Changing a minibinder against the CdiI immunity protein domain-containing protein

The target is a bacterial CdiI immunity protein domain-containing protein.

Target sequence: MNLPLTELQQFFGAYFNQDWTAEHSSADEVIDSFLLDSQRDVITTVKMEIIELINTYTNEPEFQNNLFHEQHCYYYYPNQWTSGPSWLNHIIVKFDEHLLKQENPI

Starting binder sequence: QMISAAEFQAYLSAKFPTLDEVKEYMIYLIEEIIKLQEKLKALLEDGNDEENAPAIRMTLKPIKFFTYLLSHAAILYAKKLAQ

Predicted structure:
Amino acid sequence: MNLPLTELQQFFGAYFNQDWTAEHSSADEVIDSFLLDSQRDVITTVKMEIIELINTYTNEPEFQNNLFHEQHCYYYYPNQWTSGPSWLNHIIVKFDEHLLKQENPI
Amino acid sequence: QMISAAEFQAYLSAKFPTLDEVKEYMIYLIEEIIKLQEKLKALLEDGNDEENAPAIRMTLKPIKFFTYLLSHAAILYAKKLAQ
């Protein structure tokens, strides 16, 4: 645990904060709002940190403990996703789709 | 199921076990909030609200988050000071 908050901690803590349902009707809307607000380098950094998180915590209880405490996420993903990695891989897909659109605007 | 205030306090107490560690964390949060508040103030004074909306959201969300963390750190500081 270190003092500078990571881009991942800020992604979860700021966008999936304790009041996120007051602003957004779904987790996907929260992710979309982050993508709309953020520069490419921030998105890429968060993606890399998501990958590191998935690779670090290989069992569900440890993943949940880290996500809900250290990463400050207030979205209870088990209601809609079979595992933490399954939800986070979905986030990566949305990030990649957004980054691709920036390279090839239609 | 959101994490309760008591659960979060227990987490913070374990993460920052000493008064000095809690104080260092609070100072870090205060410094970050000041930077963000200065940026927010400049954006609001600029007057181009539609153009600045993404930057304002990028500033407001971390202010809200860091303020939440600071409020909990302050509770922990008071508890440890009383010991």

All structures and binding effects described here are computed predictions and should not be taken as experimental findings.

1. Does M2P+K79R favour binding or disfavour it? Favours it, the prediction says. In a binder loop, Met2 rests against target Tyr74, while Pro2 also reaches Phe68. Neither Lys79 nor Arg79 touches the target steadily. A compact residue may suit the loop, but neither change is tested alone. Both carry forward.

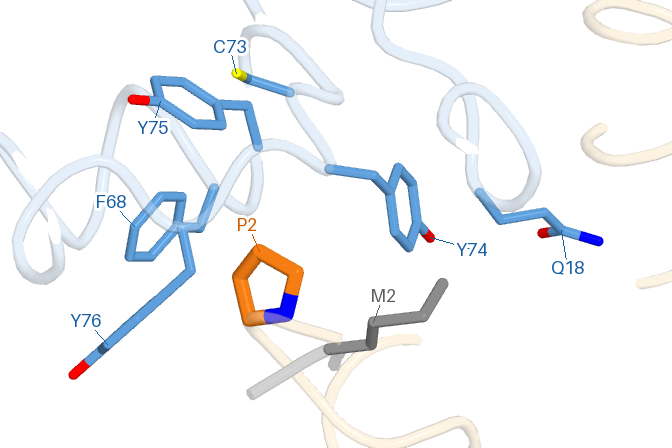
M2P, with the old side chain gray, the new one orange and target residues, including Phe68 and Tyr74, blue. Dashes in these pictures mark polar contacts in a single prediction; the text goes by what most predictions agree on, which may be fewer bonds.

2. Can you tell me, please, whether predicted binding gets worse or better with the P2N variant? Worse, most likely. Asn2 keeps proline's contacts with target Phe68 and Tyr74, adds Tyr76, and hydrogen-bonds to the backbone of Cys73 and Tyr75. Binder Ile3 loses target Phe68, however, which may outweigh those gains. Pro2 stays.

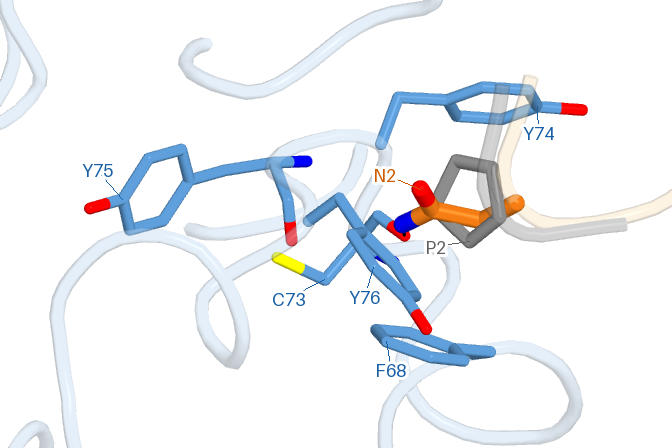
P2N beside target Phe68 and Cys73 through Tyr76.

3. Relative to the best design so far, is the F65L variant a tighter or a looser binder? Looser, as modelled. In the binder's third helix, leucine meets the same target residues as phenylalanine: Gln10, Gly13, Ala14 and His72. It probably fills this site less well than the flat ring, which is retained.

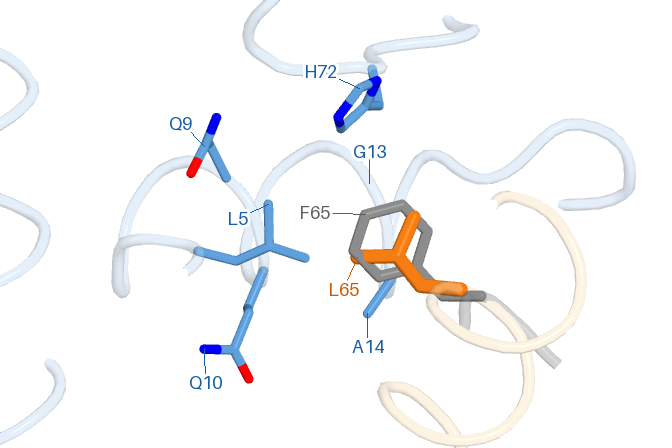
F65L among target Gln10, Gly13, Ala14 and His72.

4. Could you kindly advise me whether F65A weakens or strengthens the binder's predicted grip? Weakens it greatly. No reliable bound arrangement emerges. A lone methyl group presumably cannot replace the ring against target Gly13, Ala14 and their neighbours, so Phe65 remains.

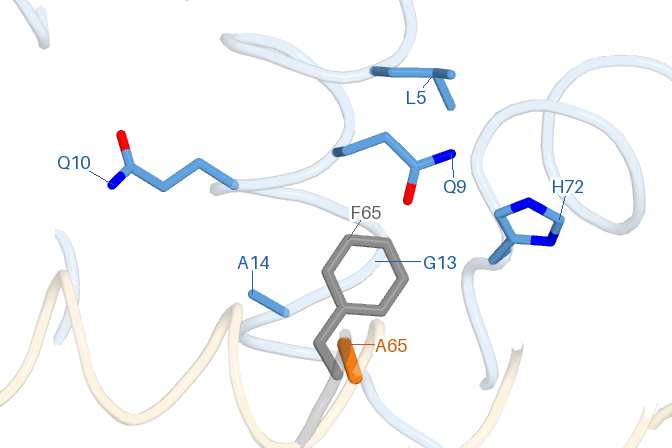
F65A with target Gln10, Gly13, Ala14 and His72.

5. Is the Y11N+F65W variant expected to keep, gain or lose binding? Likely to lose a great deal. It gives up Tyr11, which lies against target His69 and Glu70, and enlarges the ring at binder position 65. Tryptophan may be too bulky, but the binder cannot be placed with confidence and either change could be responsible. Both are dropped.

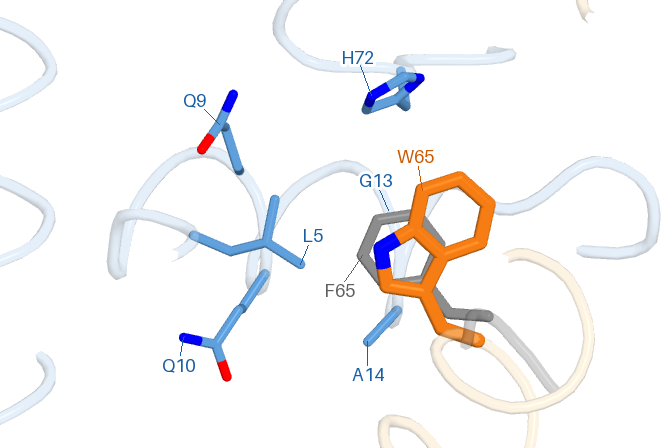
F65W with target Gln10, Gly13, Ala14 and His72.

6. Does Y25L+M58N favour binding or disfavour it? Strongly disfavours it, by prediction. In the second helix, Tyr25 has no steady contact here, and Leu25 only grazes target Pro4. Asn58, in the third, keeps methionine's contact with target Asp37 and hydrogen-bonds to Ser33. Elsewhere, binder Tyr28 loses its hydrogen bond to the target's Leu5 backbone. Reduced hydrophobic bulk may matter, though the two effects cannot be separated. Neither change is kept.

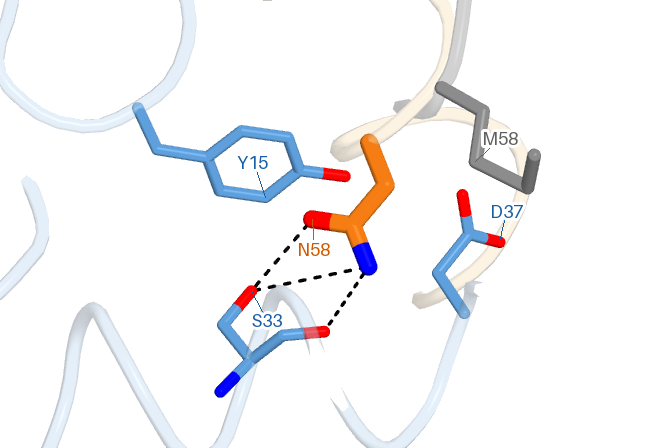
M58N near target Tyr15, Ser33 and Asp37.

7. Does predicted binding get worse or better with the E7Q variant? Most likely neither. Binder position 7, in the first helix, only brushes target His69 with either side chain, so its charge seems unimportant. The binder keeps Glu7.

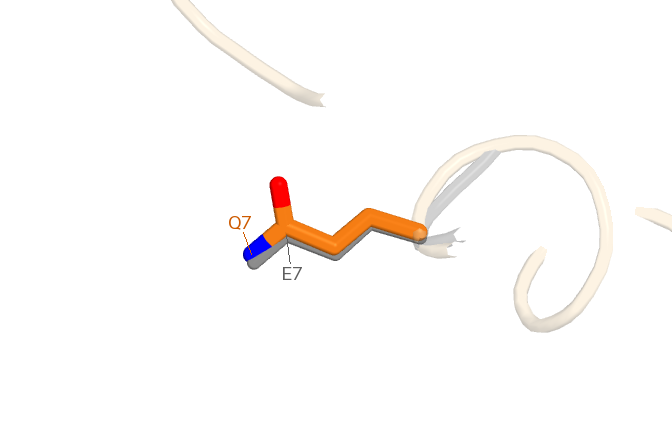
E7Q, with no target residue near enough to draw.

8. Against the best design so far, is the L60K variant a tighter or a looser binder? Tighter, as computed. Neither residue at this third-helix position contacts the target steadily, so any explanation is indirect. Binder Pro54 now meets target Asp37, and binder Met58 meets target Tyr15, suggesting that the helix settles differently. Lys60 carries forward.

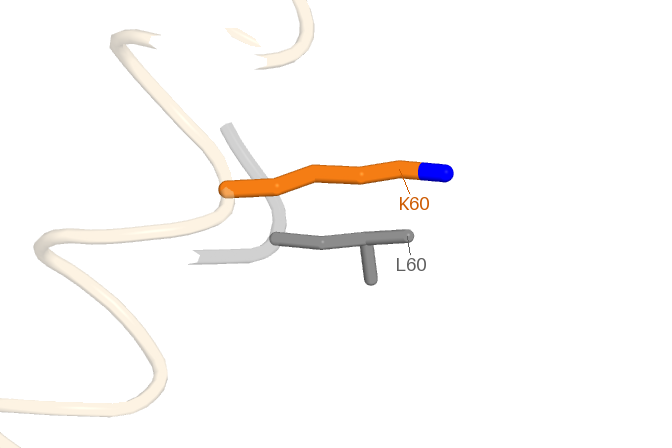
L60K, with no target residue close enough to show.

9. Does P62K weaken or strengthen the binder's predicted grip? Strengthens it. Pro62 hardly reaches target Gln10 and Ala14, whereas Lys62 forms a salt bridge with target Glu7 and both lies against and hydrogen-bonds to Gln10. These contacts plausibly explain the gain, and removing proline may also steady the third helix. Lys62 is adopted.

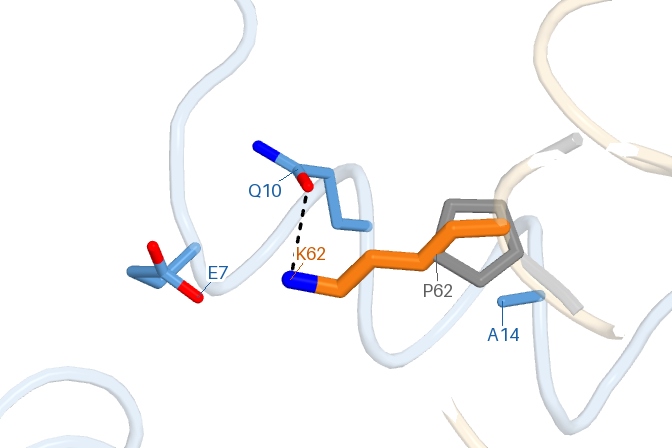
P62K beside target Glu7, Gln10 and Ala14.

10. Is the R57L variant expected to keep, gain or lose binding? Likely to keep it. Arg57, in the third helix, forms a salt bridge with target Asp37, which leucine scarcely reaches. The bridge apparently contributes little, perhaps because water competes for both charges. Arg57 stays.

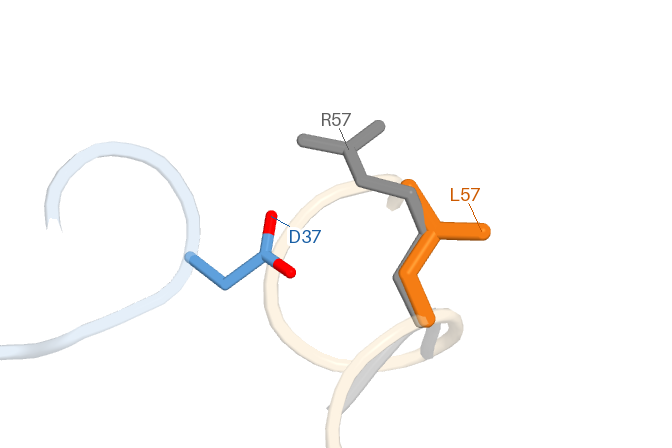
R57L near target Asp37.

11. Does M58W+F66S favour binding or disfavour it? Disfavours it, as modelled. Met58 nestles against target Tyr15, Phe34, Asp37 and Ser38, and tryptophan loses Phe34. Binder Phe66 covers target Leu5 and Gln10, whereas small, polar serine just skims Leu5. Poorer packing at either site could be the cause, and both changes are discarded.

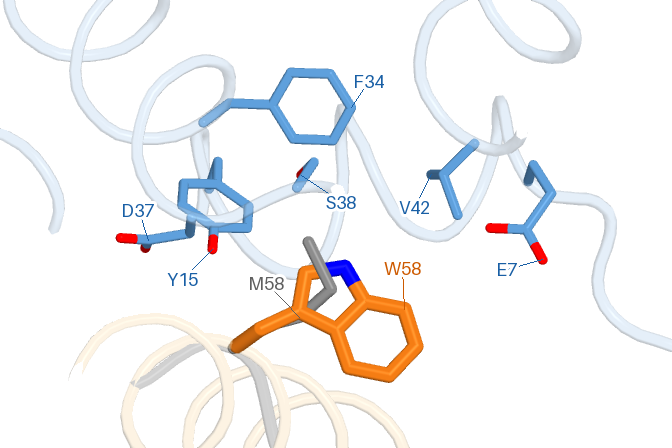
M58W among target Tyr15, Phe34, Asp37 and Ser38.

12. Can you tell me whether predicted binding gets worse or better with Q1H+K64E? Most likely neither. At the binder's tip, His1 preserves glutamine's contacts with target Gln18 and Tyr74, including the hydrogen bond to Gln18's backbone. Reversing the charge at binder position 64 removes a salt bridge to target Asp19, which seems dispensable unless the changes offset each other. Neither is adopted.

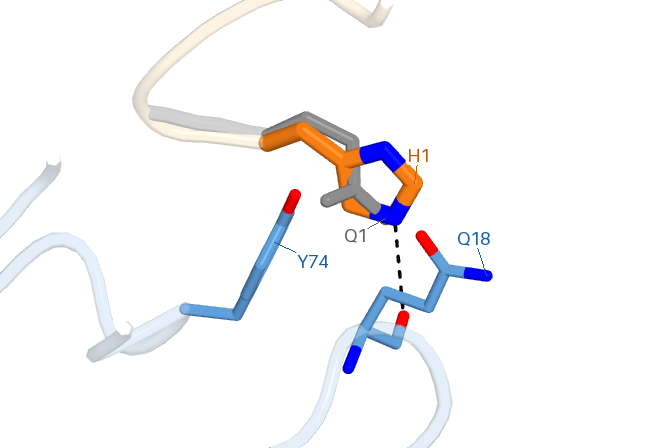
Q1H beside target Gln18 and Tyr74.

13. Relative to the best design so far, is the Y68W variant tighter or looser? Neither; predicted affinity is about the same. Both third-helix rings lean on target Gln18. Tryptophan trades tyrosine's hydrogen bond to target Tyr74 for packing against it, seemingly an even exchange. Tyr68 remains.

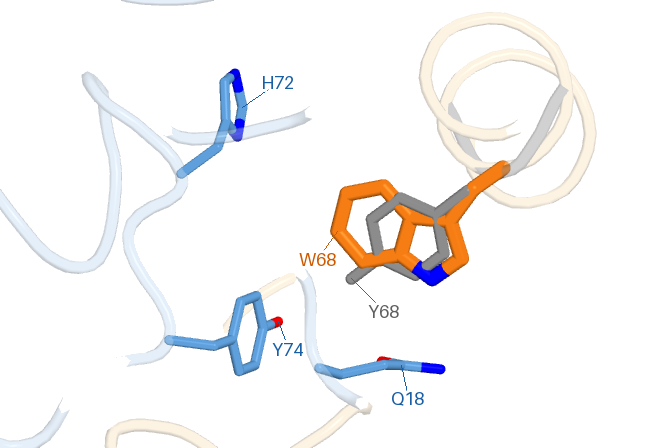
Y68W near target Gln18, His72 and Tyr74.

14. Could you advise me whether Y11E+F66I weakens or strengthens the modelled grip? Weakens it. In the first helix, Glu11 hydrogen-bonds to target His69 but puts a negative charge near Glu70, where tyrosine packs. Binder Ile66 retains target Leu5 and loses Gln10. Repulsion, reduced packing or both may be responsible, and the pair is dropped.

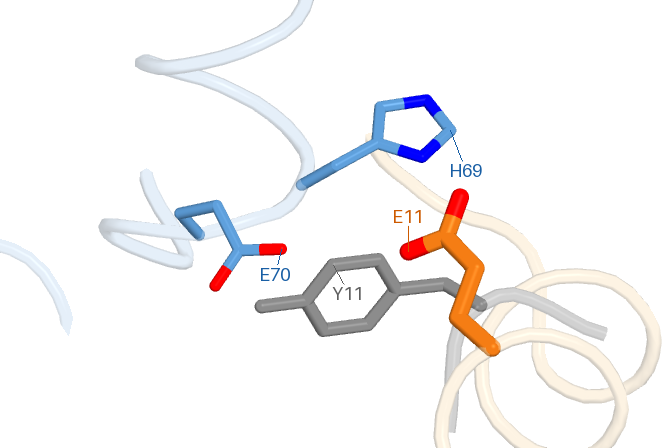
Y11E beside target His69 and Glu70.

15. Is the Y11F variant expected to keep, gain or lose binding? Likely to keep it. Phenylalanine lies against target His69 and Glu70 as tyrosine does, suggesting that the ring suffices without its hydroxyl. Tyr11 stays.

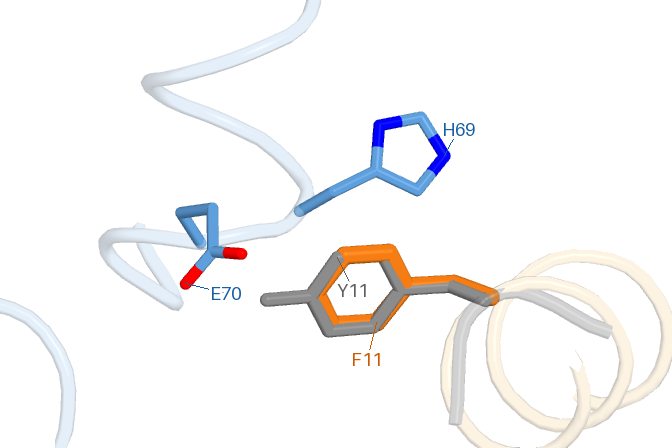
Y11F beside target His69 and Glu70.

16. Does R57T favour predicted binding or disfavour it? Neither, it seems. Threonine still touches target Asp37 but cannot form arginine's salt bridge, again implying that this charge pair adds little. The change is not kept.

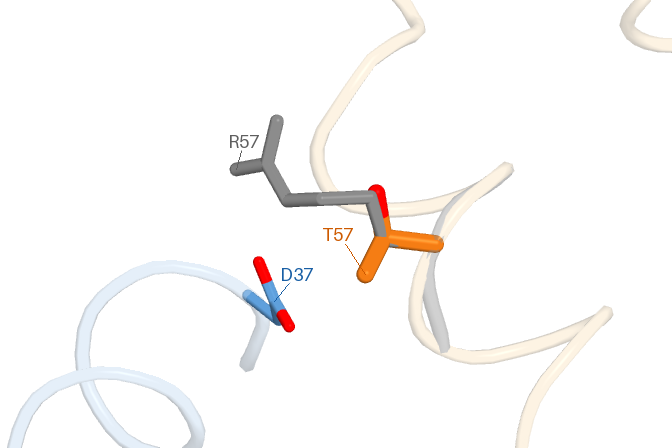
R57T near target Asp37.

17. Does computed binding get worse or better with the F16Y variant? Most likely neither. From a binder loop, Phe16 contacts target Met1 and Leu3, while tyrosine keeps only Met1. Binder Tyr28 regains packing against target Leu5, possibly compensating. Phe16 remains.

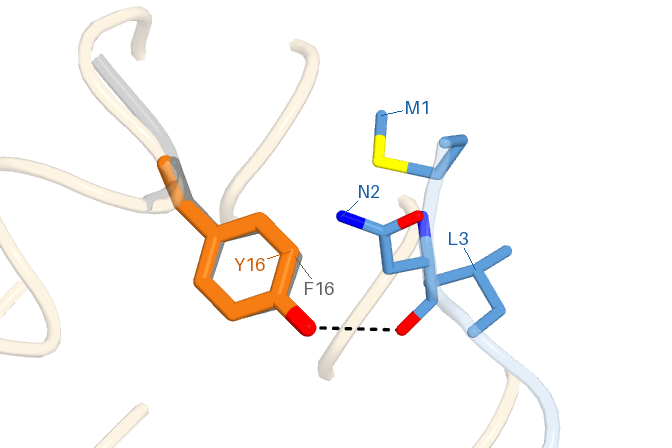
F16Y near target Met1, Asn2 and Leu3.

18. Compared with the best design so far, is P2S+E7D a tighter or a looser binder? Neither; predicted affinity roughly matches. Pro2 touches target Phe68, Tyr74 and Tyr76, and serine retains only Tyr74. Binder Asp7, like glutamate, merely grazes target His69. The contacts do not explain why the lost packing is tolerated. Neither change carries forward.

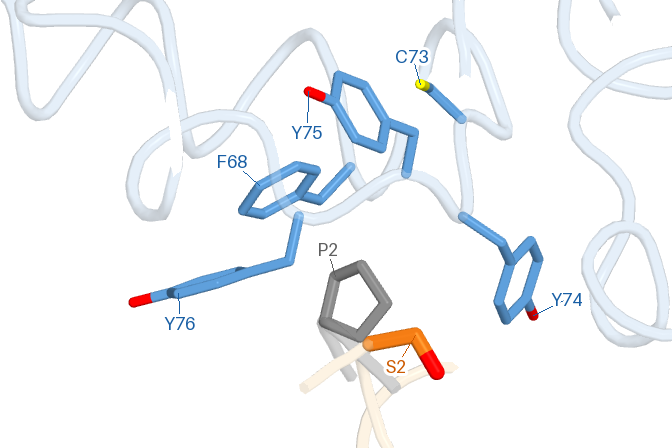
P2S beside target Phe68, Tyr74 and Tyr76.

The best design overall carries M2P+L60K+P62K+K79R and is predicted to bind far better than the starting design, with a confidently modelled interface.

Final binder sequence: QPISAAEFQAYLSAKFPTLDEVKEYMIYLIEEIIKLQEKLKALLEDGNDEENAPAIRMTKKKIKFFTYLLSHAAILYARKLAQ

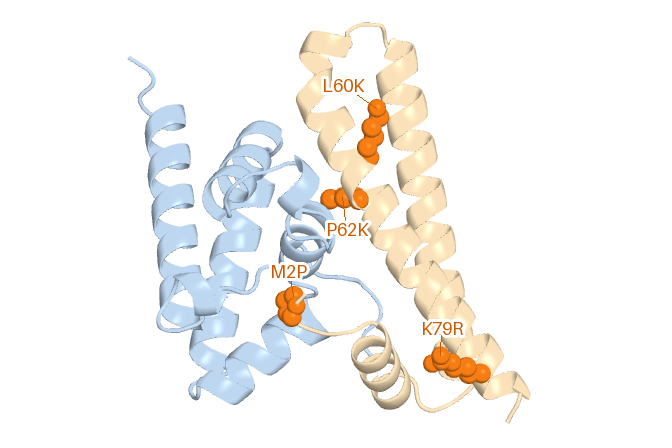
The final complex, with the target pale blue, the binder pale orange and side chains that differ from the start as orange spheres.

What does this target want from a binder? The predictions favour a third helix with phenylalanine at 65, against target Gln10, Gly13, Ala14 and His72, and lysine at 62, reaching target Glu7 and Gln10. Lysine at 60 also helps, apparently indirectly. Hydrophobic Met58 and Phe66 look worth preserving, although the evidence comes only from paired changes.

Around that helix, the predictions favour an aromatic ring at binder position 11 against target His69 and Glu70, and proline, or possibly serine, at position 2 beside target Tyr74. Binder Tyr28 holds the target's Leu3 to Leu5 stretch but is never varied. Binder positions 7, 16, 57 and 68 tolerate the replacements tried, as do 1 and 64 together.

The predictions argue against leucine or alanine at binder position 65 and asparagine at 2. Less certainly, since these come in pairs, they disfavour tryptophan at 65, glutamate or asparagine at 11, leucine at 25, asparagine or tryptophan at 58, and smaller side chains at 66. Extra hydrogen bonds alone do not ensure better predicted binding.